An arginine projects from a helix of the target, a putative methylated DNA-protein cysteine methyltransferase from Moritella. With nearby lysines and small polar residues, it forms the site addressed here by an antibody Fv.

The target sequence is: MNNFDLQVFALVYQVPEGKVATYGDIAKLAGMPSHARQVGKVLSRLPADSKLPWYRIVNSQGKISLQGSRGDYQRQQLAAEGIPLSVHCTISLKTYRM

The starting binder is: VH: QVQLQQSGPRLVRPSQTLSLTCAISGDSISNGLYAWSWIRQSPSRGLEWLGRTYYDEGWENDYAVSVKSRITVNPDTSRNQFTLQLNSVTPEDTALYYCARGPKEVGPPGDGFDYWGQGTLVTVSS VL: QSALTQPASVSGSPGQSITISCTGTSSDVGYLDFVSWYQQHPDKAPKVLLYEVNKRASGVSSRFSGSKSGNTASLTISGLQAEDQADYHCSSDSDDDAVVFGGGTKLTVL

Structure prediction before any mutation:
Amino acid sequence: MNNFDLQVFALVYQVPEGKVATYGDIAKLAGMPSHARQVGKVLSRLPADSKLPWYRIVNSQGKISLQGSRGDYQRQQLAAEGIPLSVHCTISLKTYRM
Amino acid sequence: QVQLQQSGPRLVRPSQTLSLTCAISGDSISNGLYAWSWIRQSPSRGLEWLGRTYYDEGWENDYAVSVKSRITVNPDTSRNQFTLQLNSVTPEDTALYYCARGPKEVGPPGDGFDYWGQGTLVTVSS
Amino acid sequence: QSALTQPASVSGSPGQSITISCTGTSSDVGYLDFVSWYQQHPDKAPKVLLYEVNKRASGVSSRFSGSKSGNTASLTISGLQAEDQADYHCSSDSDDDAVVFGGGTKLTVL
């Protein structure tokens, strides 16, 4: 209804290379702290090769929650930016959270 | 193995405060993937979501507009439970009250309200 | 007075398929894909069947399926069985951080 999608895009664009944010981080910055799931849905509508770095957004546990080829792409992109994933596909939020 | 166990009085007089408690086992109230809700059910209104609390770098609440002026949902992390307080009740607040776990974040198994308490029928009557 | 409109009742015979509708607005059902469906037997708490329009909760039969078009979501139950006789509720997240429910539908299996 409002410009929530555009706010999400602008905020995600600002996540630096080599850093991550959580869906909840983006929701809070957009002024809608309970919208973590809605942020995820807005980003899921982007093509995988979008210029927006949607792949820098992870859940509150530092995990990649996406399955299939989209999750594989996210892992590839984060690895290319030097962000290590554990064997359980988790990222250190202490180290890499913007 | 998540379980929600409710407790609280079944009879409340008009103008008083309805208070209910939901104790959580098998999960933490501070789990950032979930939010903790109160939902009530009556023949005239069906299911009605009242509000929730959740932890995300601090405690947050959302409340239904219909009850926003009268409701408080409080977490208690030391007891791993949360409470409902609904002030200034009238007979229209007579309902079967449930607590429930709902999703807050992308990716948890089983989105939607996946665990419910047993229900507490609260009658508001003199 | 529910925010979402469901038929009050539907009926079907064993083996048939039935569909229950849930109509809201662009601010809830039409906003995003956070529509859920719940089954409720007498004297029991609701049990989630579907979430995110068409995803089945763990342990839920493939006889239950869901869809959405515009501001209307649908639950379809195929191969009706006597145990499907229950109340069915839809819910949707809304764009104002609330959750809204339908008025419920009583399914009778004849």

Numbering runs sequentially along each chain and follows no antibody scheme. Every structure and every shift in binding comes from computation, and none has been checked by experiment.

That arginine, target R37, begins in a salt bridge with light-chain D93, and light-chain F34 and heavy-chain P103 and V106 lie against it. Heavy-chain D56 and E57 pair with target K28, and light-chain E52 with target K41. Each round mutates the best design so far, the incumbent, and is judged against it.

Round 1 combines light-chain S27I, L32N and F34W. S27 has no lasting contact, L32 rests on target Q38, and F34 lies across target R37, Q38 and K41. For this variant, we'd expect weaker binding than the incumbent's. No reliable pose emerges, so its contacts are unknown, though tryptophan may be too bulky against this helix.

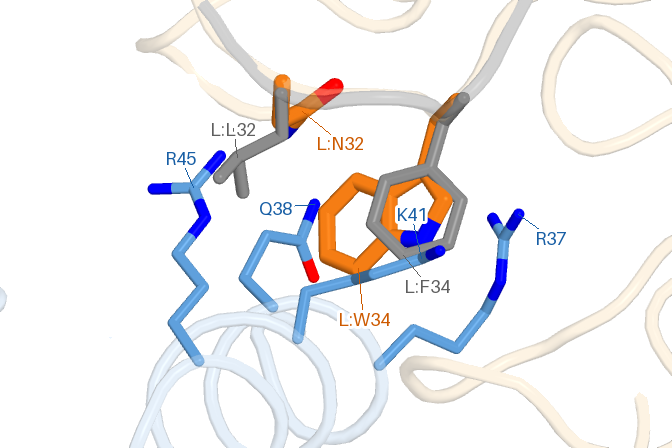
Light-chain F34W and L32N are overlaid on the earlier pose near target R37, Q38 and K41, with old side chains gray, new ones orange and target residues blue. Only one of the repeated predictions is pictured each time, with dashes for its possible hydrogen bonds; the text counts only contacts that most of the models share.

Round 2 pairs heavy-chain R52N and E105M. R52 grazes target S34, while E105 touches target N59 and hydrogen-bonds to target S60. Should the binder carry both, its predicted affinity will fall. Its placement is uncertain, but methionine is unlikely to replace a carboxylate as a hydrogen-bond acceptor.

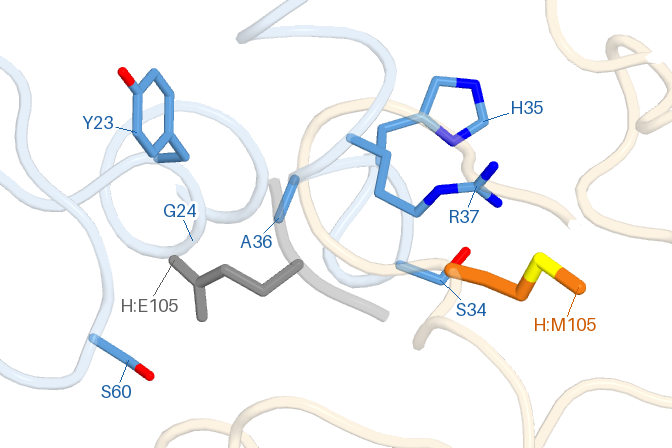
Heavy-chain E105M is overlaid on the earlier pose near target Y23, R37 and S60.

Round 3 makes heavy-chain D56W and light-chain F34Y. D56 holds target K28 through packing, a salt bridge and a backbone hydrogen bond; F34 covers target R37, Q38 and K41. The pair leaves the modelled hold looser than the incumbent's. Without a dependable structure, we can only suspect the lost charge pairing.

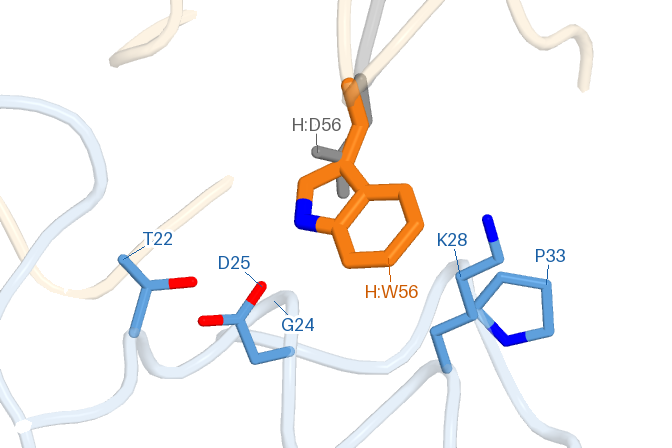
Heavy-chain D56W appears beside target D25, K28 and P33.

Round 4 brings heavy-chain E57D with light-chain Y31L and D33S. E57 bridges to target K28 and R97, close to the like charge of target D25. Y31 skims target F4, H35 and Q38, and D33 skims target K41. We'd expect this variant to bind more weakly. Its geometry is unresolved; perhaps the shorter acid cannot reach both basic partners.

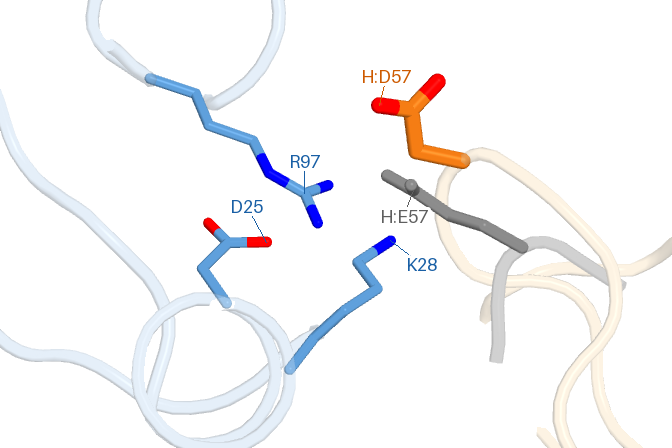
Heavy-chain E57D is shown with target D25, K28 and R97.

Round 5 tries heavy-chain Y54F with light-chain Y31D and F34Y. Y54 rests on target S34, Y31 is peripheral, and F34 lies along the helix bearing target R37. With these mutations, computed affinity drops. No pose is trustworthy enough to show which of them matters.

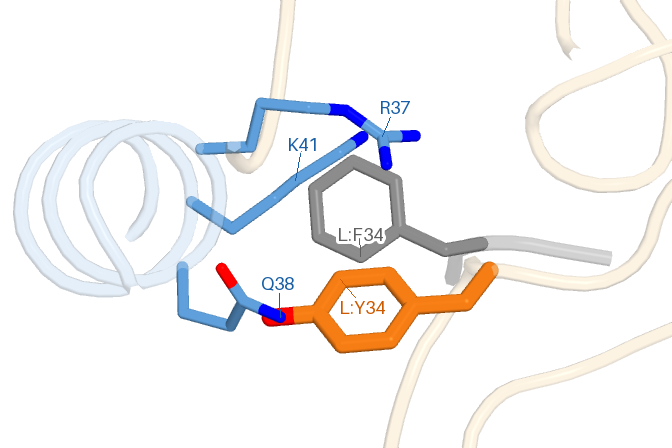
Light-chain F34Y is superimposed on the earlier pose beside target R37, Q38 and K41.

Round 6 introduces heavy-chain D56Y, K104S and E105L. D56 pairs with target K28, K104 brushes target A36 and R37, and E105 bonds to target S60. Together they loosen the predicted hold. The complex cannot be placed reliably, but removing acids that have polar partners is a plausible cost.

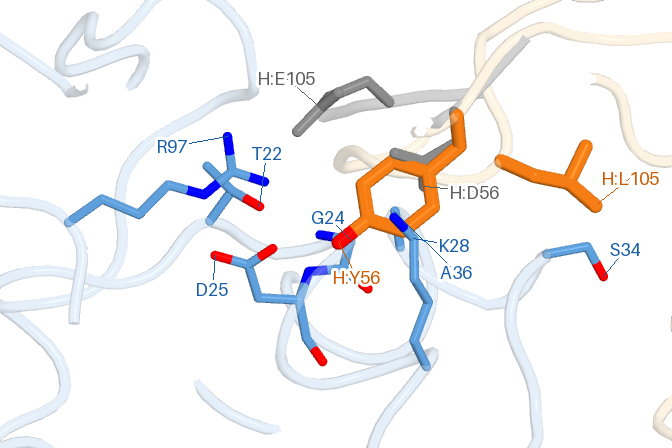
Heavy-chain D56Y and E105L are overlaid on the earlier pose near target K28, S34 and A36.

Round 7 joins heavy-chain I29V to light-chain Y31D and F34W. Of the old residues, only F34 makes substantial contact, with target R37, Q38 and K41. Here we'd expect weaker binding than the incumbent's. The pose is unsettled, and although tryptophan is again a suspect, it is not tested alone.

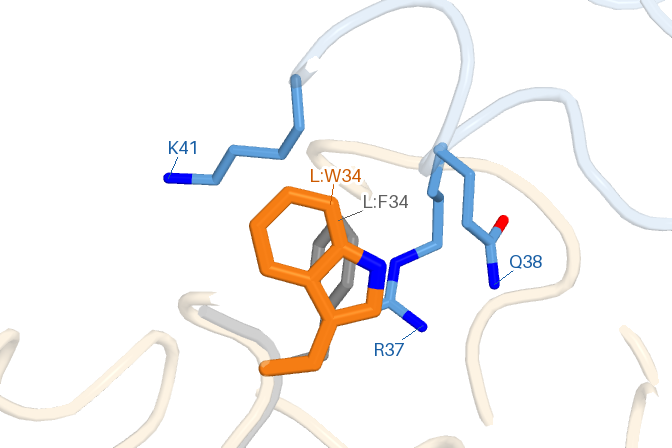
Light-chain F34W is set on the earlier pose against target R37, Q38 and K41.

Round 8 makes heavy-chain E105S with light-chain D33W and D93Q. E105 bonds to target S60, D33 grazes target K41, and D93 pairs with target R37. Should the binder carry these, its affinity is predicted to fall. No clear structure results; stripping acids probably suits this basic surface poorly.

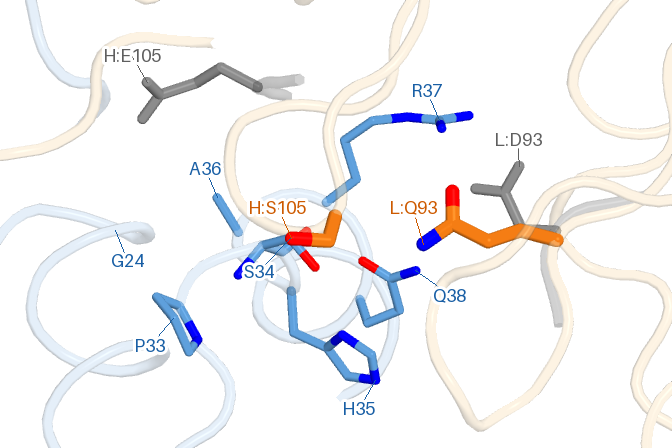
Heavy-chain E105S and light-chain D93Q are overlaid on the earlier pose around target A36, R37 and Q38.

Round 9 combines heavy-chain D56K and E57F with light-chain D33Y. Both heavy-chain acids engage target K28, E57 also reaches target R97, and D33 just meets target K41. The set leaves the computed grip looser. The new contacts are unknown, but a lysine facing target K28 could turn attraction into repulsion.

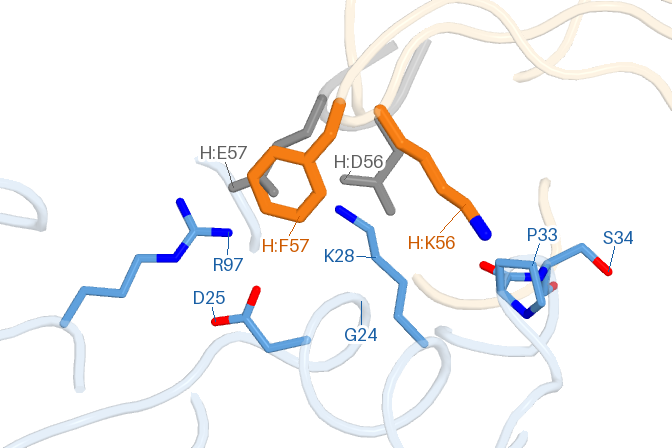
Heavy-chain E57F and D56K are superimposed on the earlier pose near target D25, K28 and R97.

Round 10 tests heavy-chain L33T with light-chain Y31M and L32D. L33 leans on target Q61 and L32 on target Q38, which Y31 also brushes. For this variant, we'd expect weaker binding. It finds no convincing pose, possibly because smaller polar residues lose the packing the leucines supply.

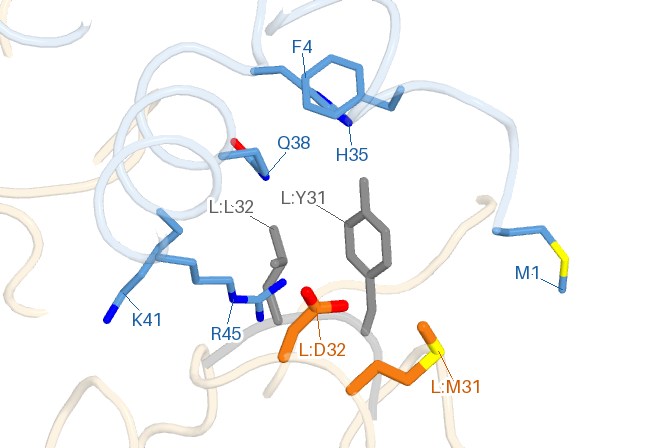
Light-chain Y31M and L32D are overlaid on the earlier pose near target F4, H35 and Q38.

Round 11 makes heavy-chain D56N with light-chain Y31E and E52T. D56 and E52 form salt bridges to target K28 and K41 respectively, while Y31 sits at the rim. With these in place, predicted affinity falls, and the starting design remains the incumbent. No firm structure is available, but neither asparagine nor threonine can balance a lysine's charge, which may explain the loss.

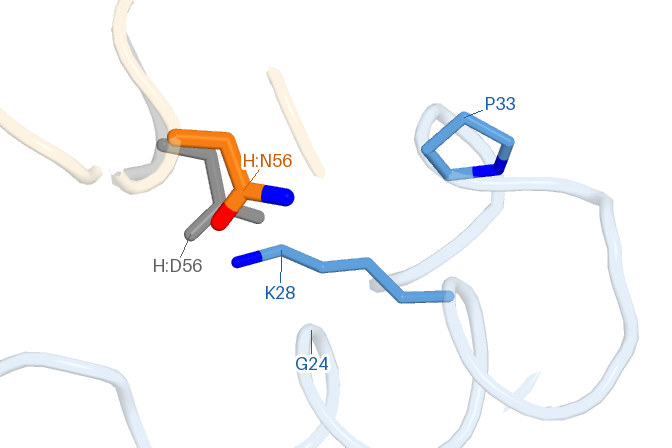
Heavy-chain D56N is set on the earlier pose beside target G24, K28 and P33.

Round 12 introduces heavy-chain E60Y, K104R and P108Q. E60 in CDR-H2 and P108 in CDR-H3 have no lasting contact, and K104 only brushes target A36 and R37. These mutations leave the predicted hold far tighter, and all three pass into the new incumbent.

Heavy-chain Y60 now lies against target K28 and P33. Heavy-chain R104 hydrogen-bonds to the backbone of target P33, rests on target A36 and bonds backbone to backbone with target R37. Heavy-chain Q108 grazes target N59 and S65. Elsewhere, heavy-chain L33 reaches target N59 and heavy-chain Y54 reaches target P33, although heavy-chain D56 nears the like charge of target D25. The gain plausibly comes from engaging underused positions while sparing the salt bridges: an aromatic ring suits proline and the aliphatic stem of lysine, and arginine donates readily to backbone carbonyls. No single mutation can be credited.

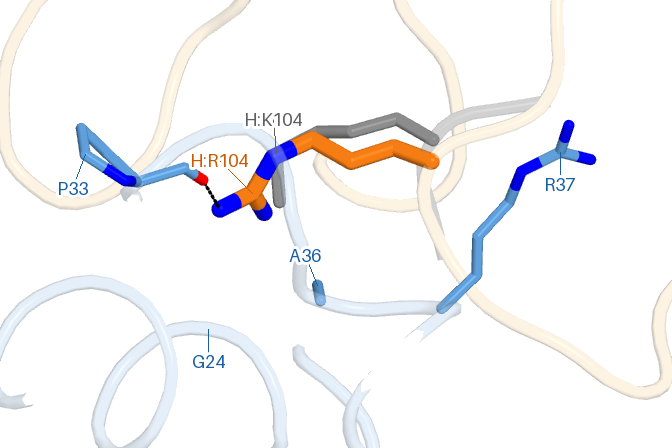
Heavy-chain K104R is shown with target P33, A36 and R37.

Round 13 tries heavy-chain Y54F and Q108D with light-chain V35L. In this incumbent, Y54 rests on target P33 and S34 and hydrogen-bonds to their backbone. Q108 skims target N59 and S65, and V35 has no regular partner. We'd expect binding far weaker than the incumbent's. The pose becomes unreliable. Losing the tyrosine hydroxyl is a reasonable explanation that also fits round 5, though neither round isolates it.

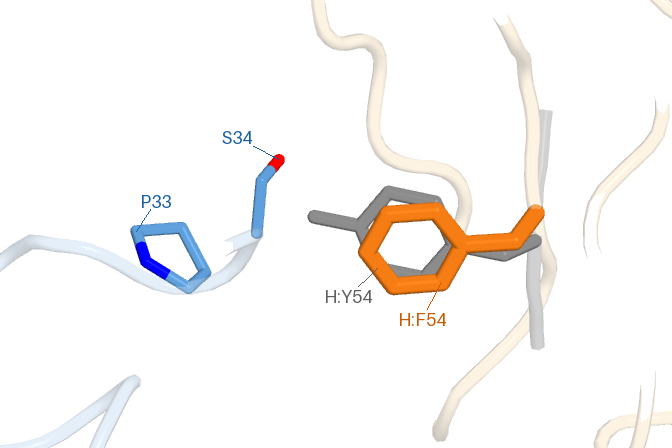
Heavy-chain Y54F appears beside target P33 and S34.

Round 14 combines heavy-chain E105D with light-chain F34Y and D97A. E105 engages target N59 and S60, F34 covers target R37, Q38 and K41, and D97 hydrogen-bonds to target S34 and H35. Should the binder carry all three, its predicted affinity will rise, so this variant becomes the incumbent.

Heavy-chain D105 keeps the hydrogen bonds to target S60, and light-chain Y34 adds one to the backbone of target R37, while light-chain A97 retains only glancing contact. Heavy-chain Y54 and D62 gain bonds to target S34, and the backbone of heavy-chain V106 bonds to target N59. The extra packing by heavy-chain L33 and Y54 from round 12 disappears, as does the close approach of heavy-chain D56 to target D25. The new hydrogen bonds may outweigh those surrendered. Notice that F34Y also occurs in rounds 3 and 5: a losing combination does not condemn each member.

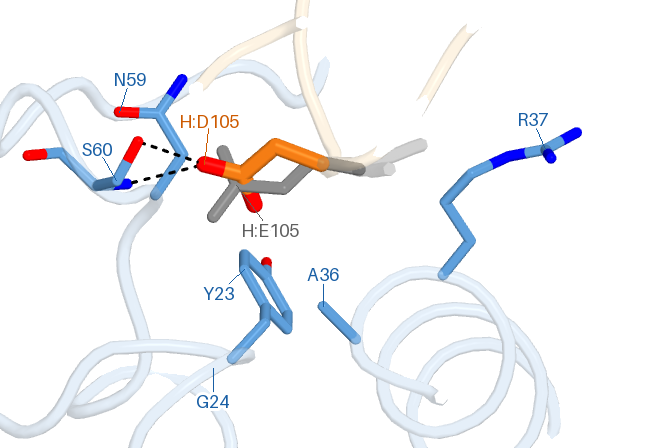
Heavy-chain E105D is shown among target Y23, R37, N59 and S60.

Round 15 makes heavy-chain D105E and G110E with light-chain Y31D. D105 engages target N59 and S60, G110 has no lasting contact, and Y31 now rests on target Q38. The set leaves the modelled hold far looser.

Heavy-chain E105 keeps its bonds to target S60 and reaches target Y23 and the backbone of target G24. Light-chain D31 forms a salt bridge with target R45, while heavy-chain E110 finds no partner. However, heavy-chain V106 loses its backbone bond to target N59, and light-chain L32 comes off target Q38 and K41. The new contacts may come at the price of displacing their neighbours.

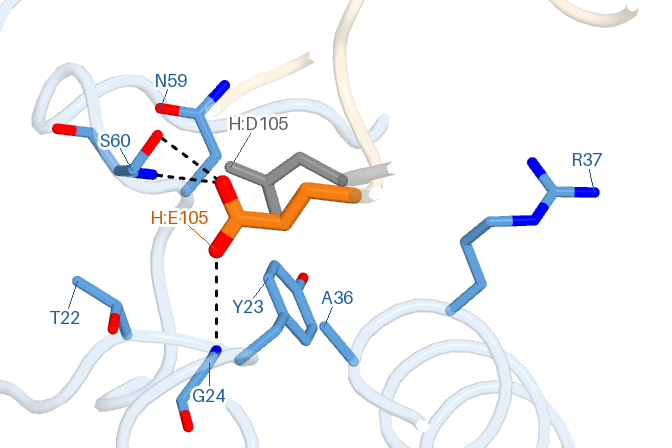
Heavy-chain D105E appears with target Y23, G24, N59 and S60.

Round 16 brings heavy-chain Y60D with light-chain Y31L and L32I. Y60 lies on target K28 and P33, Y31 on target Q38, and L32 on target Q38 and K41. For this variant, we'd expect much weaker binding.

Heavy-chain D60 has no stable contact, heavy-chain Y54 loses hydrogen bonds to target P33 and S34, and heavy-chain D56 loses its backbone bond to target K28. Light-chain L31 bonds through its backbone to target Q38, the only partner light-chain I32 retains. Since neither acid seen at heavy-chain position 60 engages the target, the ring there may help seat CDR-H2.

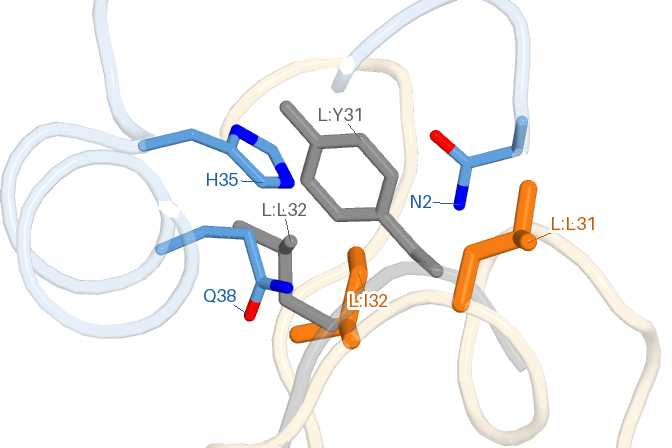
Light-chain L32I and Y31L are shown near target H35 and Q38, with the old binder overlaid on the new pose.

Round 17 pairs heavy-chain G107R with light-chain D95S. G107 grazes target N59 and S65, and D95, in CDR-L3, bonds through its backbone to target H35. With both mutations, computed affinity rises, and the pair joins the incumbent. Heavy-chain R107 merely brushes target S65, light-chain S95 keeps the same backbone bond, and light-chain Y31 slips off target Q38. These contacts do not explain the improvement.

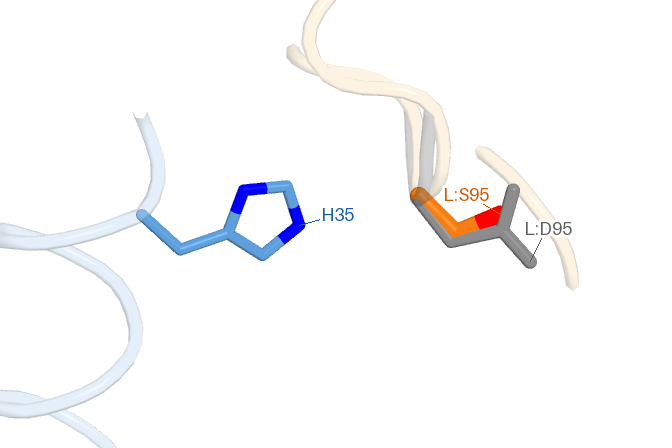
Light-chain D95S is shown beside target H35.

Round 18 tests heavy-chain D105Y and Q108S. D105 touches target N59 and bonds to the side chain and backbone of target S60; Q108 now rests on target Q67. The pair leaves the predicted hold far looser than the incumbent's.

Heavy-chain Y105 spreads over target Y23, A36, N59 and S60 and bonds to the backbone of target G24, but no longer hydrogen-bonds to target S60. Heavy-chain S108 has no lasting contact. Despite some gains nearby, heavy-chain V106 loses target Y23 and N59, and heavy-chain Y54 loses its packing on target S34. The large ring probably disturbs a polar fit that aspartate satisfies.

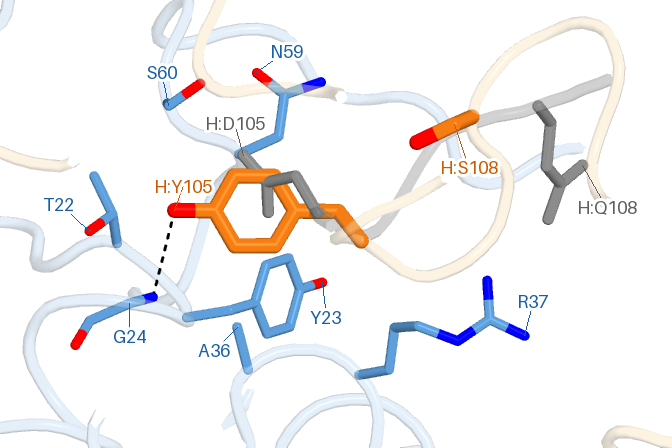
Heavy-chain D105Y and Q108S appear with target Y23, G24, N59 and S60.

The best design overall comes from round 17 and is predicted to bind far more strongly than the start, with a confidently modelled interface. It carries heavy-chain E60Y, K104R, E105D, G107R and P108Q, and light-chain F34Y, D95S and D97A.

Its sequence is: VH: QVQLQQSGPRLVRPSQTLSLTCAISGDSISNGLYAWSWIRQSPSRGLEWLGRTYYDEGWYNDYAVSVKSRITVNPDTSRNQFTLQLNSVTPEDTALYYCARGPRDVRQPGDGFDYWGQGTLVTVSS VL: QSALTQPASVSGSPGQSITISCTGTSSDVGYLDYVSWYQQHPDKAPKVLLYEVNKRASGVSSRFSGSKSGNTASLTISGLQAEDQADYHCSSDSSDAAVVFGGGTKLTVL

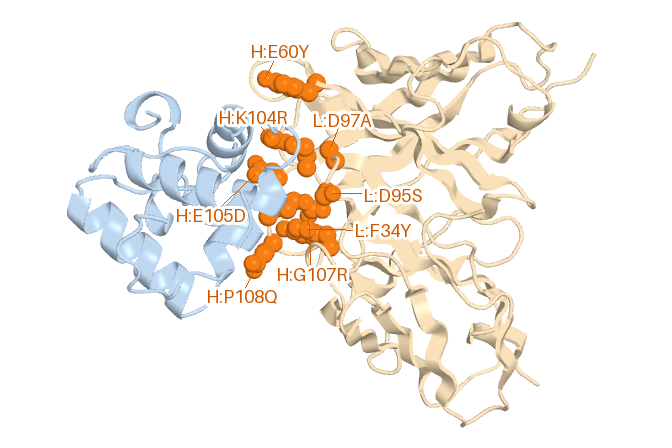
The whole final complex shows the target in pale blue and the binder in pale orange, with side chains that differ from the start as orange spheres.

Against this target, the predictions favor acids opposite the basic residues: heavy-chain D56 and E57 at target K28, light-chain E52 at target K41, and light-chain D93 and heavy-chain D111 at target R37. They favor tyrosines where a ring can lie against the surface, with heavy-chain Y60 on target K28 and P33, and heavy-chain Y54 and light-chain Y34 also bonding to target backbone. At target N59 and S60, they favor a short hydrogen-bond acceptor, heavy-chain D105. Aliphatic residues complete the fit, with heavy-chain L33, P103 and V106 on target Q61, R37 and Y23 respectively, and light-chain L32 on target Q38 and K41.

Because the mutations come in groups, each preference remains an inference. With that caution, the predictions argue against neutralizing or reversing the paired acids, removing the hydroxyl of heavy-chain Y54, placing bulk at heavy-chain position 105 or tryptophan at light-chain position 34, and swapping the packing leucines for polar residues. They favor adding contacts from underused positions while leaving the salt bridges and backbone hydrogen bonds in place.